Designing a nanobody against the XisI protein

Target, XisI from Bacteroidota (possibly one domain of the protein): MDKIEKYESAILTILKKYAAIKYANIKGGNQLIVDKENRHYQVLTLGWDEDRYVHDCPLHFDIIGDKVWVQQNMTEWDVAKMLEDQGVPRKNIVIGFLSSELRAFSDYATD

Starting nanobody, a VHH of 125 residues: QVQLVESGGGSVQAGGSLRLSCAASGRTFSSYNMAWFRQAPGKERENVAVISPDGDRTYYAESVKGRFTISRDNAKNTVYLQMNSLKPEDTAVYYCAAFDLKILSSRHPESFYYWGQGTQVTVSS

In silico complex, binder last:
């Protein structure tokens, strides 16, 4: 399996697991949004919580070059660890929502 | 729970030097990244320097590179900031901080900083 296809599969496993969550307080649900050509992968949560409209992106991954970028994680999941468990090496994971300065102090790649 | 106490601040003329210390209490000092931040009146708090748990990686803000040196002594649970060639622009309250990036969520953009109380540094021209 091509490296990029392996990383995409790891991302989609995480996103599908999250998208299956049902929220008791939200009239709506999760949408899995996948752009394979440009390598953007996300989940959107949409709906109404009583009289408040919810339109949030709890998870967003990109593949840039040969690395997986974690661009958004509003969940309590350690998604970088989940990527490692799916076979993505730490050196090929970037925590994109950290500044470039702070990435040097994570366990993951800087870019 | 880590408690941080800064010391070594004071007044100095431009061109002078100061050494700040930050004593940590708590059982896990050696597992944290340590940092110095500063806040001048009317400005946002800014990161000045960072040092990794084992001391092998450092970061410095561009405005202090070559003048400031961060170091740590894990046996003494202490982090230091050596400040040389001080300028009036370095006048600020300096804060010691500890943080851990092992569980990473954008829901917590500050990444669980523990802060000291701050120590004033004043550089007169």

The site of interest on the target had two parts. One was the strand and loop made of Q72, N73, M74, T75 and E76, offering polar groups around a methionine. The other was largely hydrophobic: I95 on a strand, F97 and L98 in a loop, E101, L102, A104 and F105 on a helix, then S106 and Y108 in the loop beyond.

All structures and binding outcomes described here were computed, not measured. Residues are numbered sequentially along each chain rather than by an antibody scheme, and mutations always belong to the nanobody. The starting design could not be placed on the target with confidence, so its residues had no known partners.

1. N33P in CDR1, R57T in CDR2 and S106P in CDR3 were tried together. They left the nanobody a weaker predicted binder than the starting design, still without a reliable position. Proline restricts the backbone and removes its amide hydrogen, but no contacts were available to show whether that mattered.

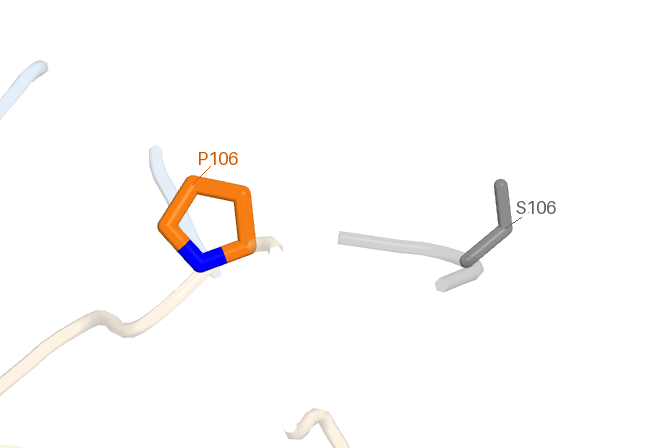
S106P, with the old binder laid onto the new pose and no target residue near enough to draw; close-ups show old side chains in gray, new ones in orange and target residues in blue. In every panel, a dashed line is a polar contact in that particular model; a bond that most other predictions lack is treated as absent in the text.

2. L104F, S105G and S106N changed a leucine and two serines in CDR3, none with a defined partner. The predicted hold on the target was looser. An aromatic ring, a flexible glycine and an amide had arrived at once, and the pose remained too uncertain to separate their effects.

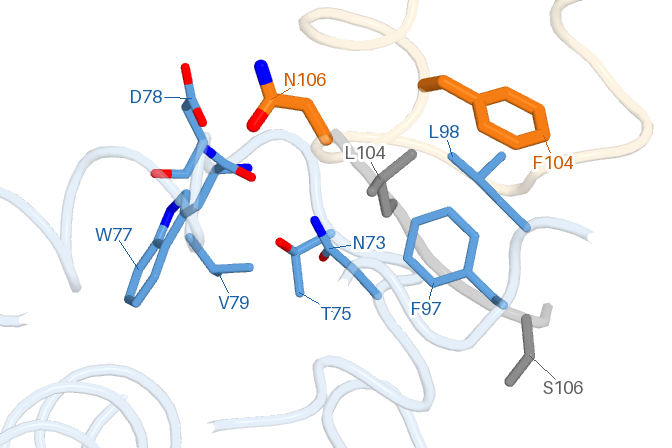
S106N and L104F near target N73, T75, F97 and L98, with the old binder laid onto the new pose.

3. S106T added a methyl group to that CDR3 serine while retaining its hydroxyl. Taken alone, it was expected to bind about as tightly as the starting design. No convincing pose emerged, and the mutation was not kept.

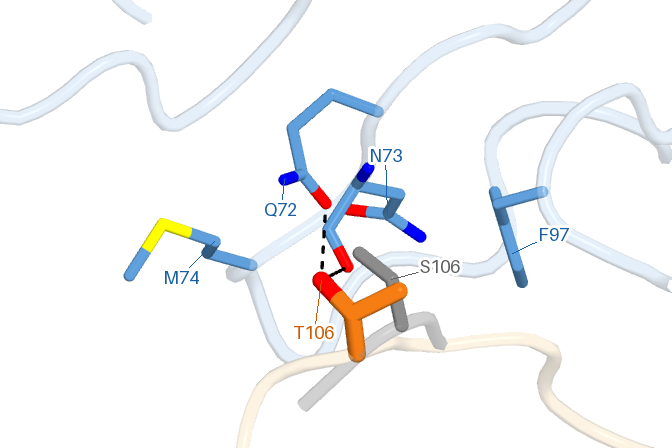
S106T beside target Q72, N73, M74 and F97.

4. R57A and Y59I trimmed long CDR2 side chains, while S105I put a branched hydrocarbon in place of a CDR3 hydroxyl. This sequence was predicted to bind more loosely. All three mutations removed polar groups, though with neither design reliably placed, the cause stayed unknown.

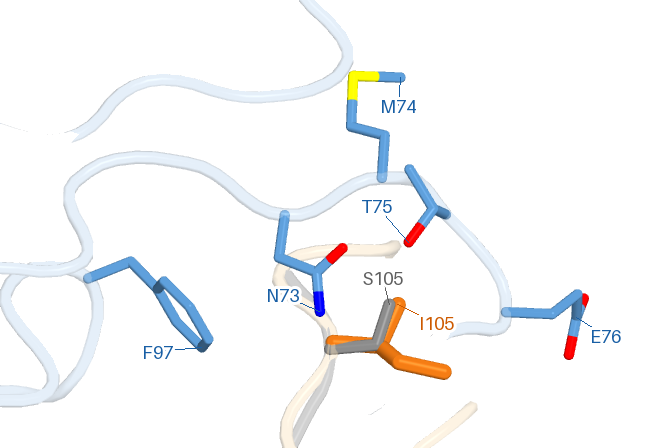
S105I near target N73, M74, T75, E76 and F97.

5. R57G removed the CDR2 arginine side chain, L104M swapped a branched CDR3 side chain for a flexible one, and S105Y enlarged its neighbor. The result was a weaker binder in the prediction, with no trustworthy interface to explain why.

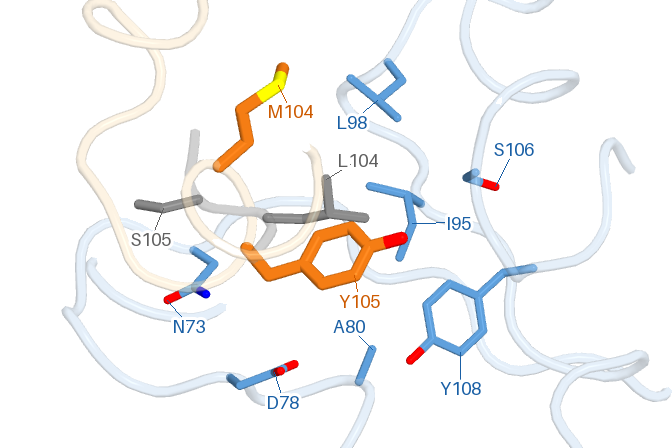
L104M and S105Y near target N73, I95, L98, S106 and Y108.

6. N33Q lengthened the CDR1 amide, and L101Y, R107Y and S111Y put tyrosines into CDR3. The modelled grip on the target loosened. Tyrosine is common in antibody binding sites, but adding it here did not settle the nanobody into a position.

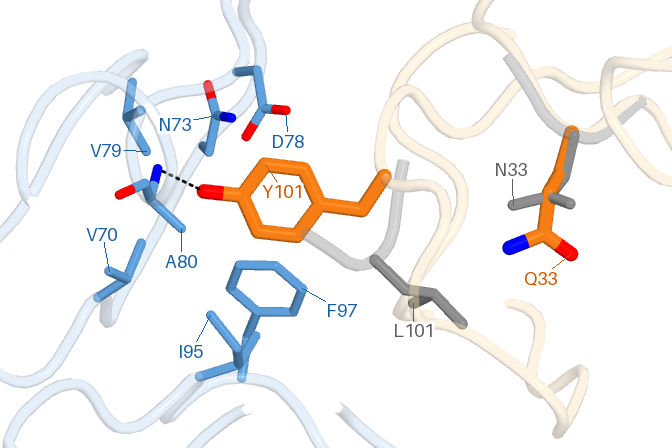
L101Y and N33Q near target V70, N73, I95 and F97, with the old binder laid onto the new pose.

7. R107A cut a long, positively charged CDR3 side chain back to a methyl group. By itself it was predicted to bind roughly as well as the starting design, and it was set aside. The arginine seemed to contribute little in this still unplaced nanobody.

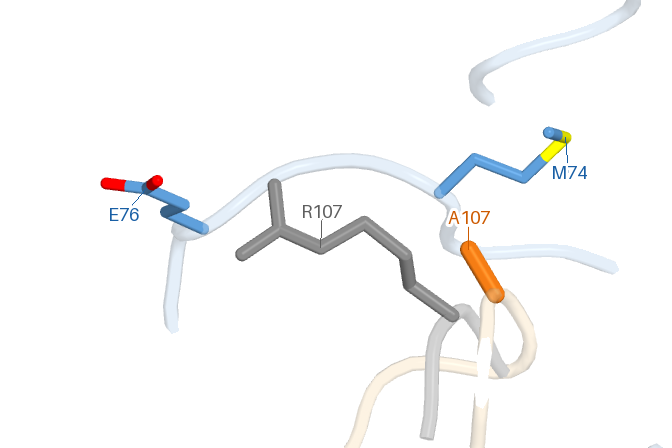
R107A beside target M74 and E76.

8. T58W and Y59W brought bulky rings into CDR2, and R107I made the same CDR3 position hydrophobic. The sequence bound more loosely in the calculation, again without a dependable pose or an identifiable cause. The starting design remained the best design so far.

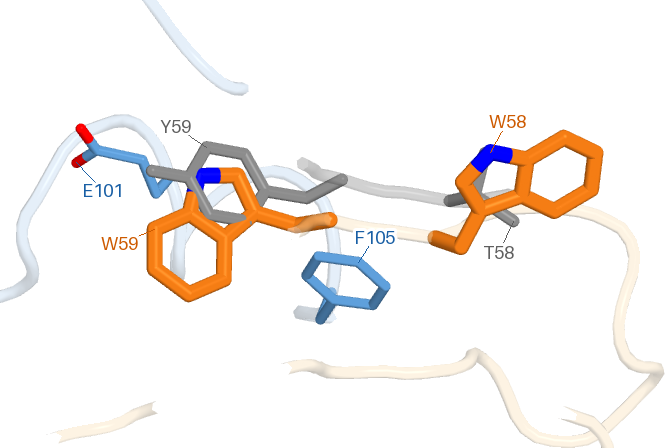
Y59W and T58W near target E101 and F105.

9. I103V, S106T and Y113F made modest changes to CDR3 residues with no established contacts, removing a carbon, adding a methyl and removing a hydroxyl, respectively. They left the nanobody a stronger predicted binder, now confidently placed, and all were carried forward. Nanobody T106 hydrogen-bonded to target Q72, lay against target Q72 and F97, and made hydrogen bonds to the backbone of target N73, including one from its own backbone. Nanobody F113 met target L102, while V103 had no steady partner. Since S106T alone had changed little in round 3, the gain apparently needed at least one of its companions.

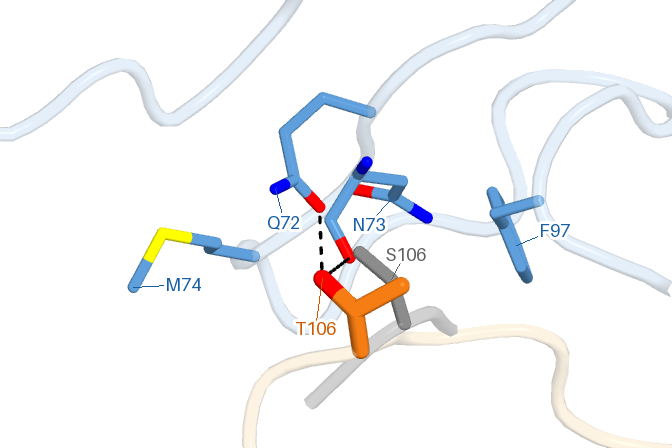
S106T with target Q72, N73, M74 and F97.

10. S52D, S105N, R107I and P109L came next. In the nanobody, S52 had touched target F105, S105 had hydrogen-bonded to the backbone of target N73 and T75, R107 had rested on target M74, and P109 had lacked a steady contact. The predicted hold became tighter, and this became the best design so far. Nanobody D52 stayed against target F105, N105 leaned on target N73, I107 spread across target M74, T75 and E76, and L109 grazed target L98. Nanobody R57 lost its packing with target F105, as did nanobody F112 with target F97. Broader nonpolar contact may have helped, but this round could not apportion credit.

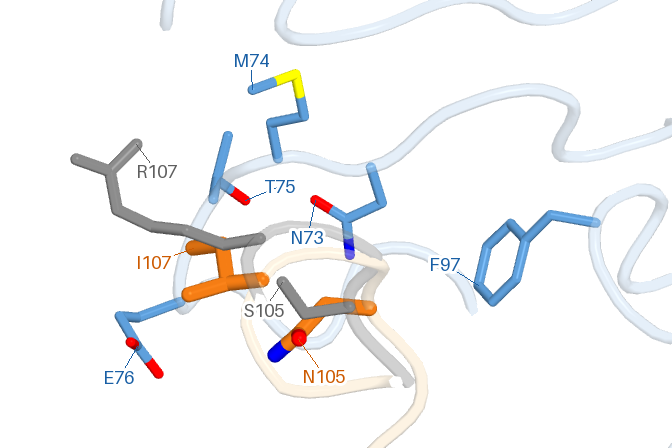
R107I and S105N beside target N73, M74, T75, E76 and F97.

11. N105H replaced the CDR3 asparagine lying against target N73. Taken alone, it was expected to bind far less tightly than the best design so far, and the pose became unreliable. Serine and asparagine had both fitted here, so the larger, rigid ring may have crowded a spot close to the target's backbone.

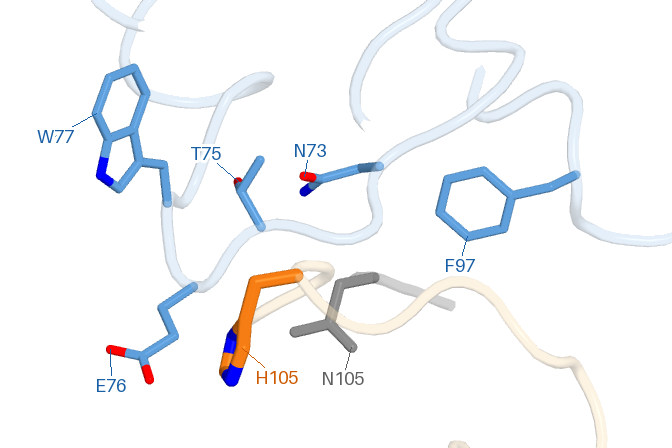
N105H near target N73, T75, E76, W77 and F97.

12. I107R restored arginine where the nanobody's isoleucine had covered target M74, T75 and E76. This sequence was predicted to bind more loosely. The arginine hydrogen-bonded to the backbone of target M74, but lost the packing and formed no salt bridge with target E76. In this pose a compact hydrophobic side chain seemed worth more than that hydrogen bond, suggesting that R107I had contributed in round 10.

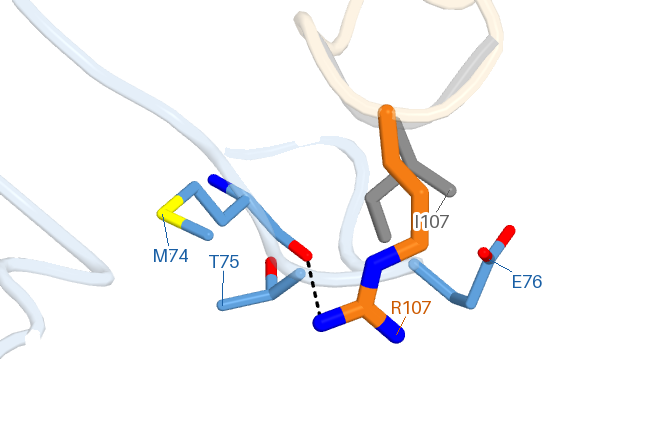
I107R beside target M74, T75 and E76.

13. L101I moved the branch point of a CDR3 leucine that sat against target L98, F105 and S106. It left the nanobody a weaker predicted binder that could no longer be placed with confidence. Size and hydrophobicity were essentially unchanged, so shape probably mattered: isoleucine branches next to the backbone and may not have filled the same space.

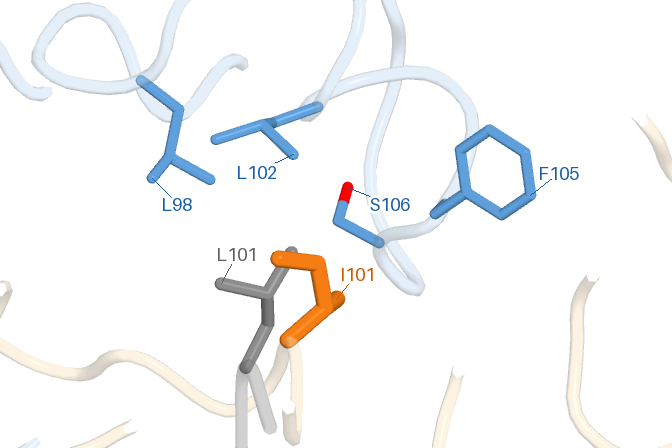
L101I near target L98, L102, F105 and S106.

14. T106S took the methyl off the nanobody threonine that hydrogen-bonded to target Q72 and N73 and rested against target Q72 and F97. The computed hold was looser. Serine kept the hydrogen bonds and the contact with target F97, but the packing against target Q72 disappeared, and nanobody I107 lost touch with target E76. The methyl probably improved the fit and steadied the loop in this background.

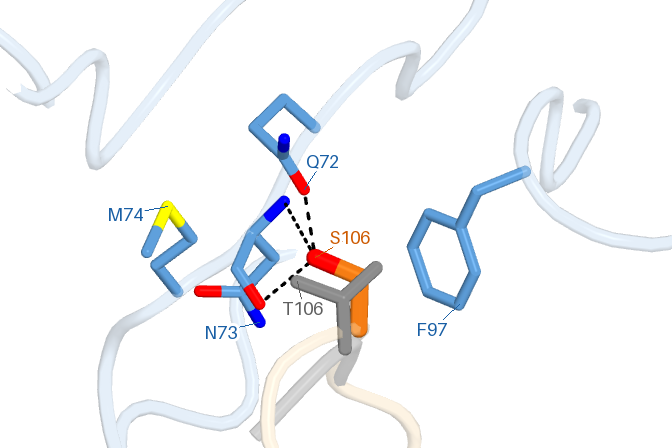
T106S beside target Q72, N73, M74 and F97.

15. V50P, F99I, T106P and I107F altered nanobody residues on both parts of the site. V50 had touched target F105, F99 target L102 and F105, T106 target Q72, N73 and F97, and I107 target M74 through E76. The variant was expected to bind far less tightly, and its placement became uncertain. Proline at 106 has neither a hydroxyl nor a backbone amide hydrogen, a plausible liability, though any of the mutations could have contributed.

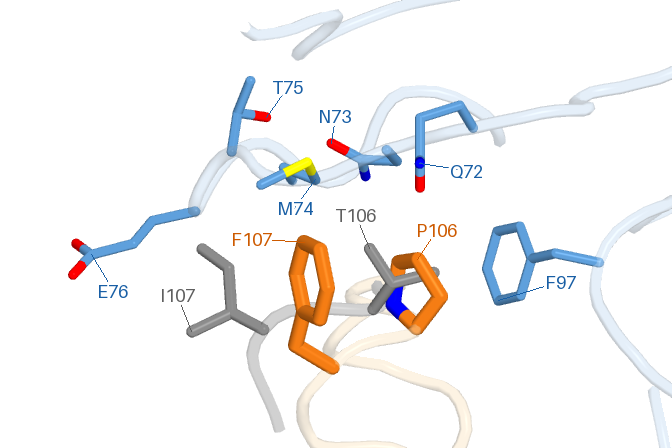
T106P and I107F near target Q72, N73, M74, T75, E76 and F97.

16. T106V exchanged the nanobody threonine's hydroxyl, beside target Q72 and N73, for a methyl of similar size. This sequence bound far more loosely in the prediction, and no reliable pose survived. Valine preserves the shape but cannot make side-chain hydrogen bonds. Set beside the milder loss with serine, this suggested that the hydroxyl mattered most and the methyl added to it.

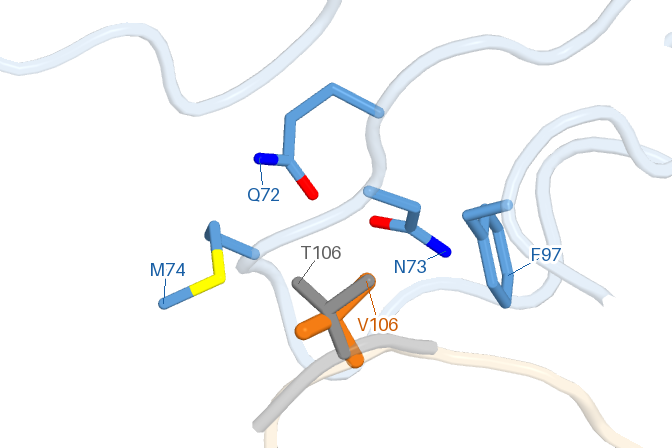
T106V near target Q72, N73, M74 and F97.

17. N33P was tried alone, replacing a CDR1 asparagine that lay against target F105. It left the nanobody a much weaker predicted binder with no settled position. Proline may have distorted the local backbone or spoiled the surface around the target's phenylalanine, and it may also have played a part in round 1.

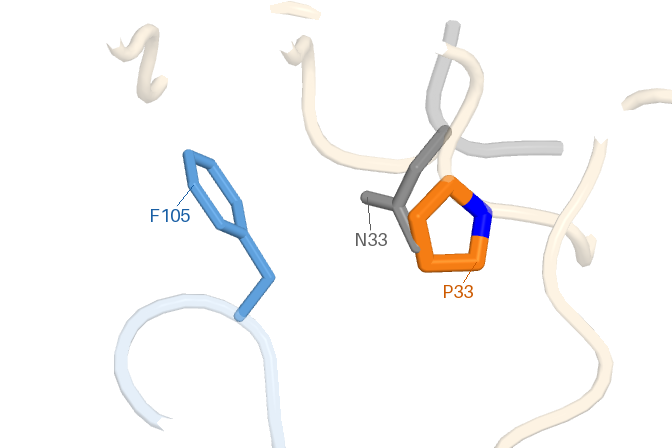
N33P near target F105.

18. R57K changed the CDR2 arginine that hydrogen-bonded to the backbone of target A104. The predicted hold tightened, and the mutation was kept. Lysine retained that bond and also lay against target A104 and F105, although nanobody L101 lost contact with target F105 and nanobody I107 with target E76. The slimmer side chain may have fitted the end of the target's helix better while still offering a hydrogen-bond donor.

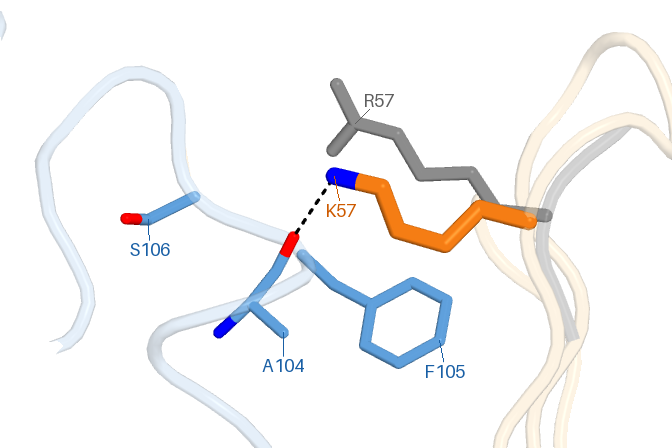
R57K beside target A104, F105 and S106.

19. F112S replaced a CDR3 phenylalanine that no longer had a steady target partner. Taken alone, it was predicted to bind far more tightly than the best design so far, and it was retained. The serine made no steady contact either, but neighboring interactions shifted. Nanobody L101 gained packing with target L98 and F105, and nanobody L104 with target Y108, while nanobody F99 left target F105 and nanobody L104 left target F97. Removing the ring may have let CDR3 settle differently, though the contacts alone did not explain so large a gain.

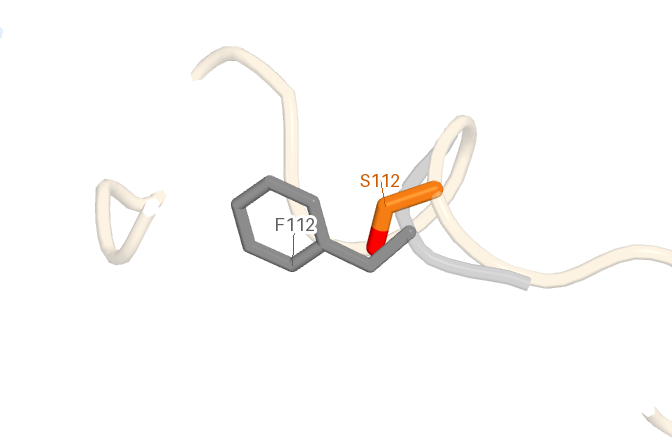
F112S, with no target residue close enough to be drawn.

The best design overall carried S52D, R57K, I103V, S105N, S106T, R107I, P109L, F112S and Y113F. It had a confidently modelled interface and was predicted to bind far better than the starting design.

Final sequence: QVQLVESGGGSVQAGGSLRLSCAASGRTFSSYNMAWFRQAPGKERENVAVIDPDGDKTYYAESVKGRFTISRDNAKNTVYLQMNSLKPEDTAVYYCAAFDLKVLNTIHLESSFYWGQGTQVTVSS

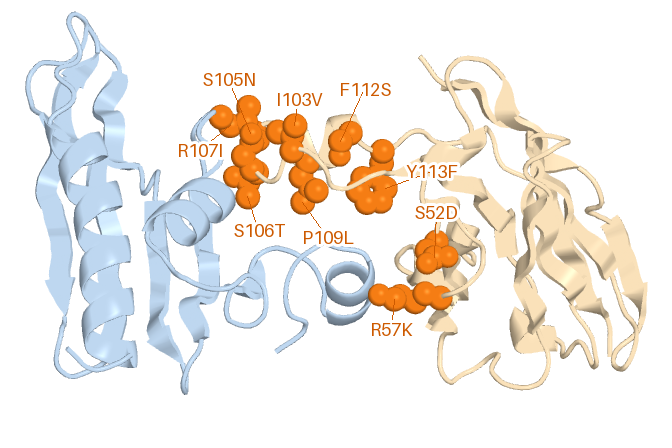
The whole final complex, with the target in pale blue, the nanobody in pale orange and side chains that differ from the start as orange spheres.

Along the target's Q72 to E76 stretch, the predictions favor a CDR3 that combines hydrogen bonding with compact side chains. Nanobody position 106 wants threonine, with a hydroxyl for polar bonds, a methyl for packing and a backbone free to pair with target N73. Position 105 suits a small polar residue such as asparagine, which in the final model bonded to the backbone of target T75. Position 107 prefers isoleucine to arginine over target M74 and T75, and nanobody H108 supplies a hydrogen bond to target E76.

On the hydrophobic part, the predictions favor surrounding target F105 with nanobody N33, V50, D52, K57, Y59 and L101, with the lysine also bonding to the backbone of target A104. Nonpolar nanobody side chains cover the rest: F99 on target L102, L101 on target L98, L104 on target I95 and Y108, and L109 on target F97 and L98. Several of these were never changed singly, so their roles rest on the modelled structure.

The predictions argue against proline at nanobody position 33, isoleucine at 101, histidine at 105 and loss of the hydroxyl at 106. They also favor serine over phenylalanine at 112, where a bulky residue was costly even without a steady contact with the target.